# Nanobody variants against the UPF0102 protein DCE41_20520

The target is the UPF0102 protein DCE41_20520 from Cytophagales.

Target sequence: MGDQQKTGNQGEVLAQTFLERKGYTLEAKNYRYGKGEIDLVMRAADGWLVFVEVKARKNDFYGNPEQFVSRNQIRQIQKAAEGYLENNGWTPKIRFDIVAILLTNPPQLEHLEDAF

Starting nanobody, numbered sequentially along the chain: QVQLVETGGGLVQAGGSLRLSCAASGRTSSIKLMAWFRQAPGTEREFVALISSLGVAIYADSVKGRFVISRDNDKNMAYLQMNSLKSEDTAIYYCGAALSLTARRARSASSINYWGQGTQVTVSS

Modelled complex:
């Protein structure tokens, strides 16, 4: 398992735990549809279906372009969310969130609700 | 109390580049997002880009691929590198700071808690 994949896996566990403490429940993890992937599909405490992109890194958070959420990545996530809705039931109450994590000790987390 | 000061505006020909800087001072630890908005005559102030304290950047569609936002948390600075400038980019550019991590709200001018004075960018054809 490479360092990038291991960092991503650590980030997803931290994001899931963080969101669960906010009353979210997990519906799917690493959901794939076509070329798109959604890191976490969560149900918020208020019933919203939340598609979560997790951005985790270990170093360099000043002007780092790898933390950039590209238009292409957004489009692929939105397509995968459409697939999830087709396969698991349509609802108008959907949201796309970002959880950003710097893997310091302790980790620093930012939860950007309704990010796109 | 946060104060924001923009620098780097000016006159530039189409296709050119400018780099805007925003210096934050005061209670800067409360800032969750730094953002750039712009306003052309006769229009409402519109979102350009934002960057979180951990470096997540989001852009308006109209500037995607041409503009790059960055920040230096140690210096309390945010920057907007504007490349391939078009006449449509002519506007007063405002640095904004938000105390909340609601990105959809931060993309609305009403969600910004503190504003700079603005800096004029004029792109001649």
């Amino acid at each position: 398992m490479g360092d990038q994949q291991k960092t991503g896996n650590q980030g997803e566990v931290l994001a899931q735990t963080f969101l669960e403490r906010k009353g979210y429940t997990l519906e799917a993890k690493n959901y794939r549809y076509g070329k798109g992937e959604i890191d976490l599909v969560m149900r918020a405490a208020d019933g919203w279906l939340v598609f979560v992109e997790v951005k985790a890194r270990k170093n360099d958070f000043y002007g780092n372009p790898e933390q950039f959420v590209s238009r292409n990545q957004i489009r692929q996530i939105q397509k995968a969310a459409e697939g999830y809705l087709e396969n698991n039931g349509w609802t108008p109450k959907i949201r796309f969130d970002i959880v950003a994590i710097l893997l310091t000790n302790p980790p620093q987390l930012e939860h950007l609700e309704d990010a796109f | 109390q946060v104060q924001l000061v923009e620098t780097g505006g000016g006159l530039v020909q189409a296709g050119g580049s400018l780099r805007l800087s925003c210096a934050a001072s005061g209670r800067t630890s409360s800032i969750k997002l730094m953002a750039w908005f712009r306003q052309a005559p006769g229009t409402e102030r519109e979102f350009v880009a934002l960057i979180s304290s951990l470096g997540v950047a989001i852009y308006a569609d109209s500037v995607k691929g041409r503009f790059v936002i960055s920040r230096d948390n140690d210096k309390n600075m945010a920057y907007l590198q504007m490349n391939s400038l078009k006449s449509e980019d002519t506007a007063i550019y405002y640095c904004g700071a938000a105390l909340s991590l609601t990105a959809r709200r931060a993309r609305s001018a009403s969600s910004i808690n503190y504003w700079g004075q603005g800096t004029q960018v004029t792109v001649s054809s």

All structures and binding changes described here are computational predictions, not experimental observations.

## T102E/R104G

With T102E/R104G in CDR3, predicted binding is stronger than for the starting nanobody. Glycine gives up R104's salt bridge and backbone hydrogen bond with target D114, and E102 finds no steady partner. The pose shifts, however, and binder R107 now hydrogen-bonds to the D114 backbone. The gain may come from this resettling. The variant becomes the parent for the next swaps.

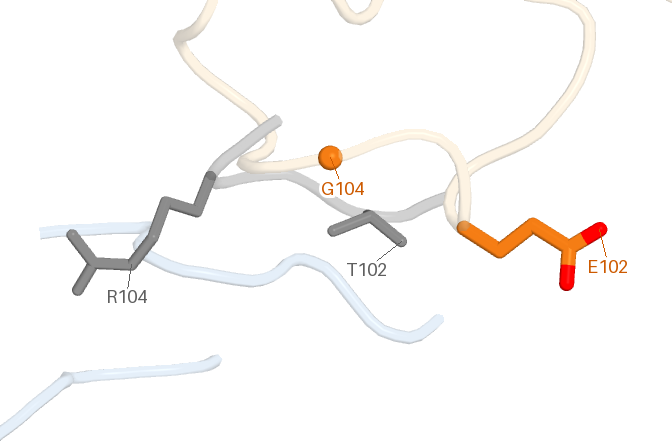
R104G and T102E with the old binder overlaid on the new pose, old side chains gray and new ones orange; target residues, blue in close-ups, are too distant to appear. Here and below, any dashes link polar atoms that lie close in one sampled model; the text goes by what most predictions agree on, which may be fewer bonds.

## V56L/L101F

V56L/L101F is predicted to bind much worse than the parent. In CDR2, L56 keeps valine's contacts with target I98 and L112 and adds F68, but binder L54 loses target A100. In CDR3, F101 retains target E110 and leaves L112. The larger side chains may unsettle the fit on these strands. The parent stays.

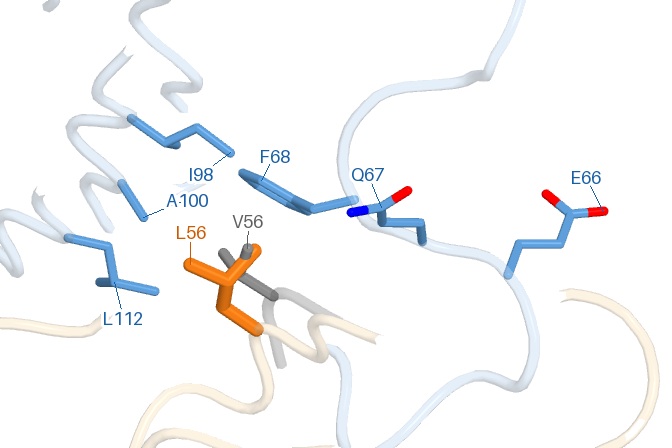
V56L among target F68, I98, A100 and L112.

## S53L/I58A

Predicted affinity is lower for the CDR2 pair S53L/I58A, which is set aside. Leucine keeps the backbone hydrogen bond to target E110 but lacks the hydroxyl through which serine also binds it. Alanine no longer reaches target A115 as I58 does, and binder R107 loses its bond to target D114. Any of these losses could contribute.

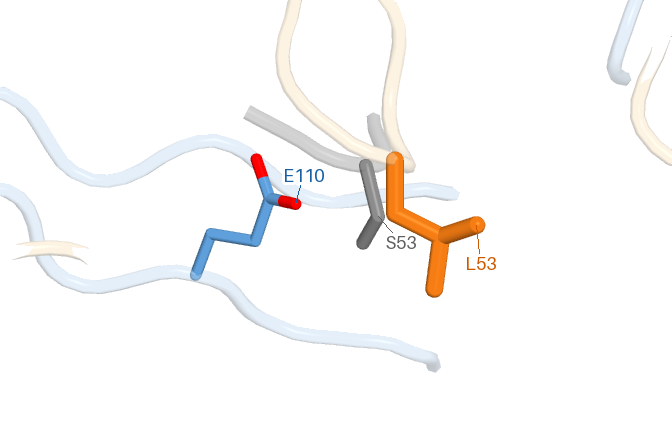
S53L beside target E110.

## L54M/R107K

L54M/R107K scores below the parent and is dropped. L54, in CDR2, nestles against target A100, I101, L102, Q108, L109 and E110; the unbranched methionine loses I101 and L102. K107 trades arginine's hydrogen bond to the target D114 backbone for one to A115 and loses F116. Both swaps thin the packing, a plausible cause.

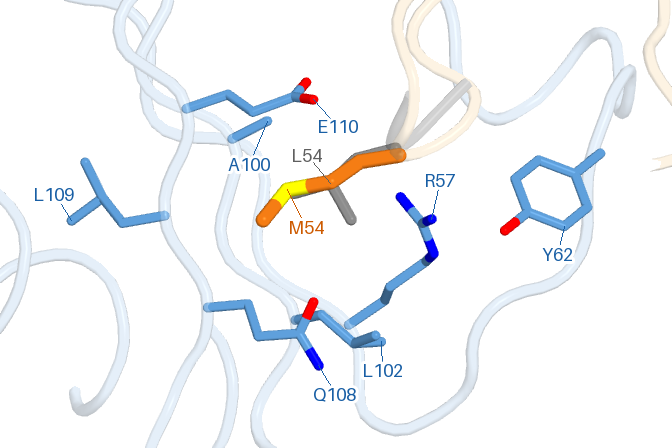
L54M near target A100, L102, Q108, L109 and E110.

## G104R/A106L

Predicted binding is reduced by G104R/A106L in CDR3, so the parent stands. Both original residues only graze target E113. The restored arginine pairs with target D46 instead of D114 and lies near the like-charged R95, while L106 meets target L112. Repulsion or the stiffening of a glycine position may outweigh the new contacts.

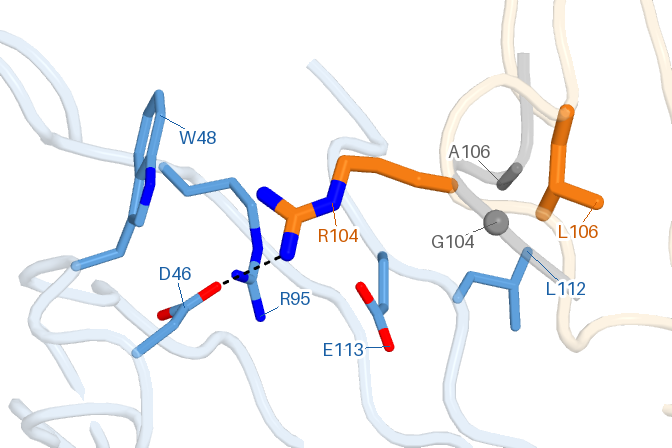
G104R and A106L with target D46, R95, L112 and E113.

## L101V/R107T

L101V/R107T scores far below the parent and is discarded. Valine holds target L112 but loses E110. Threonine only brushes target A115, without arginine's hydrogen bond to D114 or its contact with F116. The shorter side chains probably loosen CDR3, though their shares cannot be separated.

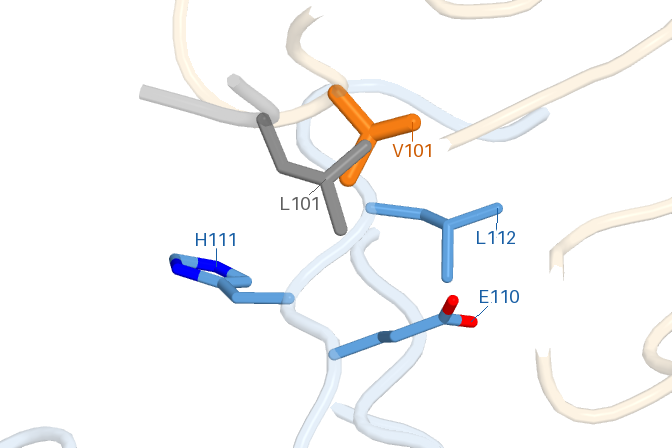
L101V beside target E110, H111 and L112.

## G55Q/R107N

With G55Q/R107N, predicted binding is weaker, and neither swap is kept. Glutamine at CDR2 position 55, like glycine, only skims the target loop region around Q67. Asparagine at 107 gives up the hydrogen bond to target D114 and the contact with F116, apparently lacking arginine's reach.

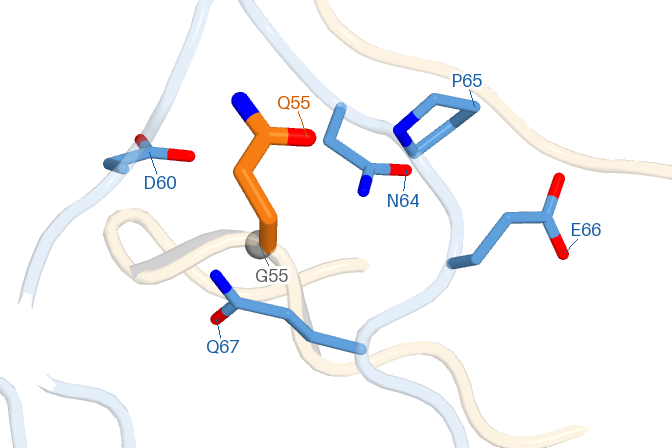
G55Q near target D60, P65 and Q67.

## S52R/L54V/R105K

Predicted affinity is much lower for S52R/L54V/R105K, and the parent is retained. The variant cannot be placed reliably on the target, so its contacts are unknown. In the parent, S52 hydrogen-bonds to target E110, L54 covers the patch around A100, and R105 in CDR3 forms a salt bridge with D114. Disturbing these anchors together may be too much.

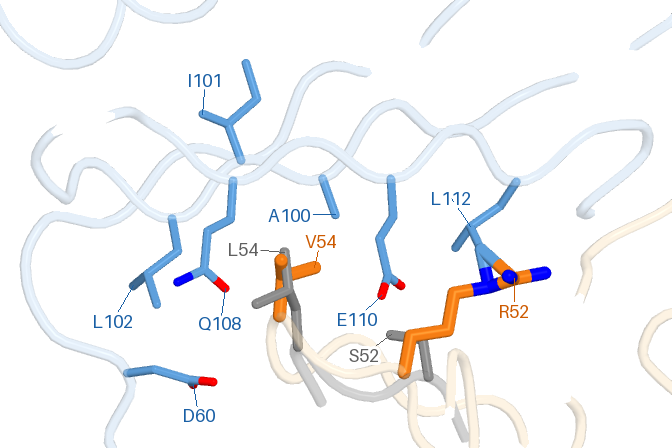
S52R and L54V in an uncertain pose near target A100, L102, E110 and L112.

## I58V/L101F/R107K

I58V/L101F/R107K is predicted to bind far worse and is not carried forward. V58 largely withdraws from target A115, and K107 again bonds to the A115 backbone while losing D114 and F116. F101 keeps leucine's partners, target E110 and L112. Both variants with F101 fare very poorly, but neither isolates it.

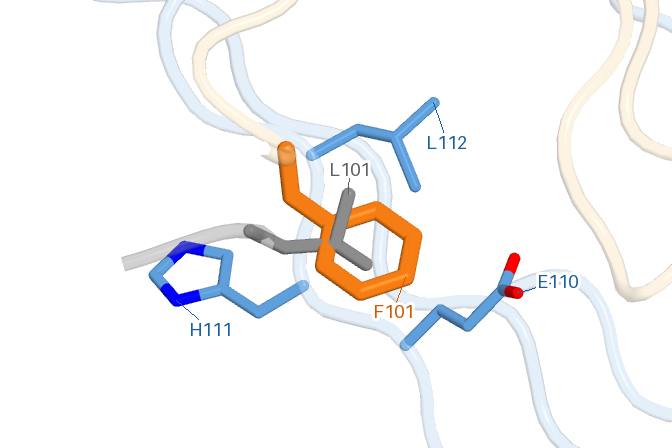
L101F against target E110, H111 and L112.

## L54I/V56T/G104Y

Predicted binding is greatly reduced with L54I/V56T/G104Y, leaving the parent in place. No dependable pose emerges to explain it. Isoleucine moves the branch point of L54, threonine brings a hydroxyl where V56 meets hydrophobic target I98 and L112, and tyrosine replaces a flexible glycine. Each is a possible liability.

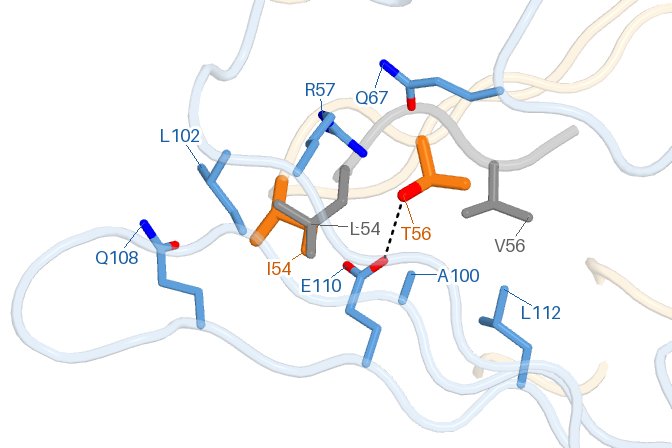
L54I and V56T in an uncertain pose near target A100, L102, E110 and L112.

## Y59E/A103S

Predicted binding is improved by Y59E/A103S, which becomes the parent. In CDR2, E59 rests against target F68, where tyrosine has no steady contact in the preceding parent. CDR3 position 103 has no lasting partner before or after. Elsewhere, binder I58 reaches target I98 and binder E102 forms a salt bridge with target K22, so the benefit may be partly indirect.

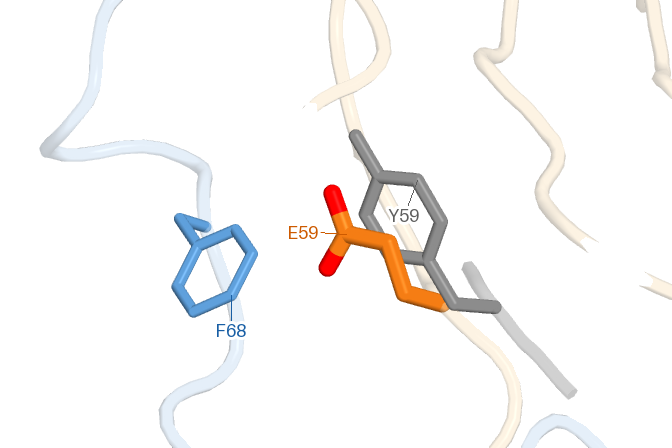
Y59E beside target F68.

## L54F/A106L

L54F/A106L has a much lower predicted affinity than the new parent and is dropped. F54 covers the same target patch as leucine but loses the backbone hydrogen bond to R57. L106 still touches target L112, yet lacks alanine's backbone bond with E113. Binder L101 takes up such a bond, and binder R105 stops packing against target D114, suggesting that the bulkier L106 displaces CDR3.

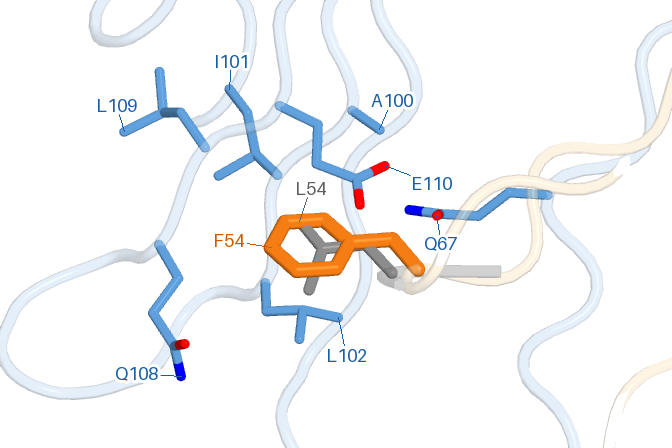
L54F among target A100, L102, Q108, L109 and E110.

## L54F/V56I/L101T

L54F/V56I/L101T scores above the parent and replaces it. Here F54 loses target R57 but adds I101 and F61, with a backbone hydrogen bond to F61. I56 keeps target L112 and exchanges I98 for F61 and A100. T101 leaves target E110, keeps L112 and uses its hydroxyl to bond to the H111 backbone.

Binder I51 and S52 also engage target Y62, and binder G55 bonds to target Q67. These gains seem to outweigh losses that include binder R107's salt bridge with target D114. The contrast with L54F/A106L suggests that the value of F54 depends on its companions.

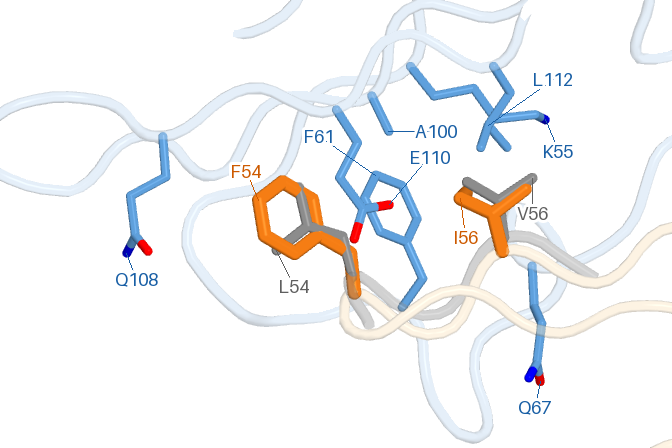
L54F and V56I with target F61, A100, E110 and L112.

## K32L/A57Y

Predicted binding is far weaker with K32L/A57Y, so the parent is kept. In CDR1, L32 settles against target E110, which lysine only grazes. In CDR2, Y57 loses alanine's backbone hydrogen bond with target Q67 and its contact with F68. Neighboring bonds to target F61 and Y62 also vanish, as though the ring pushes CDR2 away.

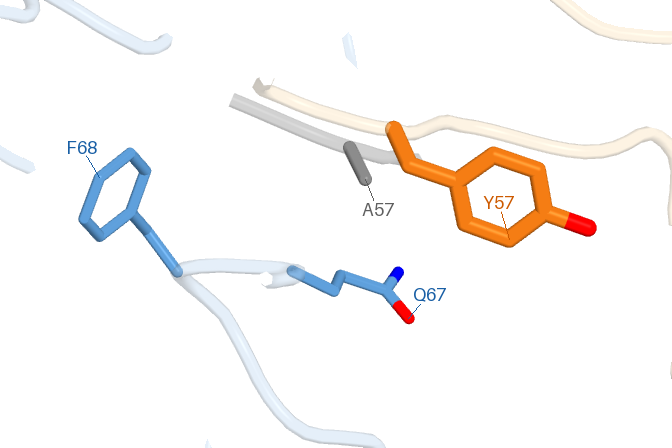
A57Y near target Q67 and F68.

## S52G/S53A/G55V

S52G/S53A/G55V is predicted to bind much worse and is set aside. Removing the CDR2 serine hydroxyls ends their side-chain hydrogen bonds to target E110, and the backbone bonds to Y62 disappear too. V55 touches target A100 but loses glycine's bond to Q67, while binder F54 and I56 lose their hold on target F61. The loop probably needs its polar anchors, its glycine turn, or both.

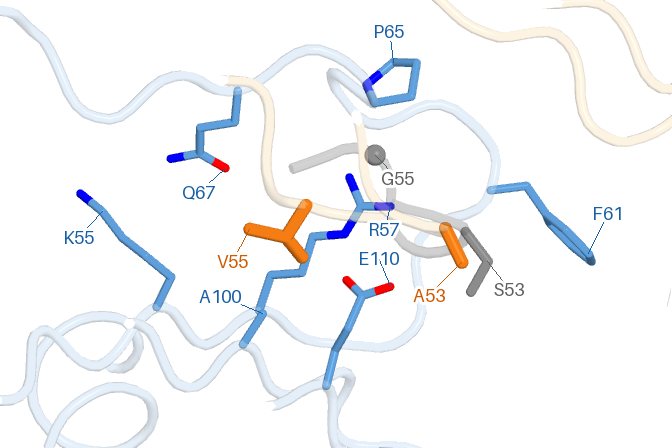
S53A and G55V with target F61, Q67, A100 and E110.

## What the predictions favor

The best design combines T102E/R104G, Y59E/A103S and L54F/V56I/L101T. Its modelled interface is confident, and its predicted binding is far stronger than at the start.

Final sequence: QVQLVETGGGLVQAGGSLRLSCAASGRTSSIKLMAWFRQAPGTEREFVALISSFGIAIEADSVKGRFVISRDNDKNMAYLQMNSLKSEDTAIYYCGAALSTESGRARSASSINYWGQGTQVTVSS

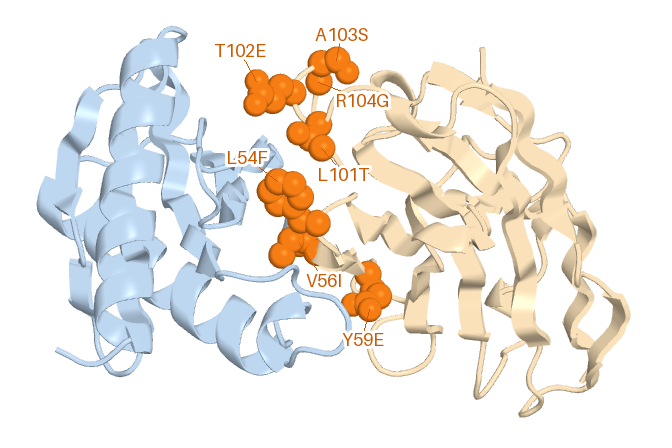
The final complex, with the target pale blue, the binder pale orange and the changed side chains as orange spheres.

Every variant combines swaps, so preferences at single positions remain inferences. CDR2 carries much of the interface. The predictions favor hydrophobic side chains at binder 54 and 56, here phenylalanine and isoleucine, against target F61, A100 and the adjoining strands. Serines at 52 and 53 supply hydroxyls for target E110. Small G55 and A57 let the backbone bond to target Q67, while I58 and E59 cover target A115 and F68.

In CDR3, the favored design has T101 bonding to the target H111 backbone, acidic E102 opposite target K22, and basic R105 opposite target D114. Position 104 is glycine, a small A106 lies by target L112 and E113, and the long R107 reaches target A115 and F116.

The changes to avoid, each seen only in poorer combinations, are removing the serine hydroxyls, shortening I58, replacing R107, putting phenylalanine at 101, and enlarging positions 55, 57, 104 or 106. This target appears to reward added packing when the binder loops can still lie close enough to form backbone hydrogen bonds.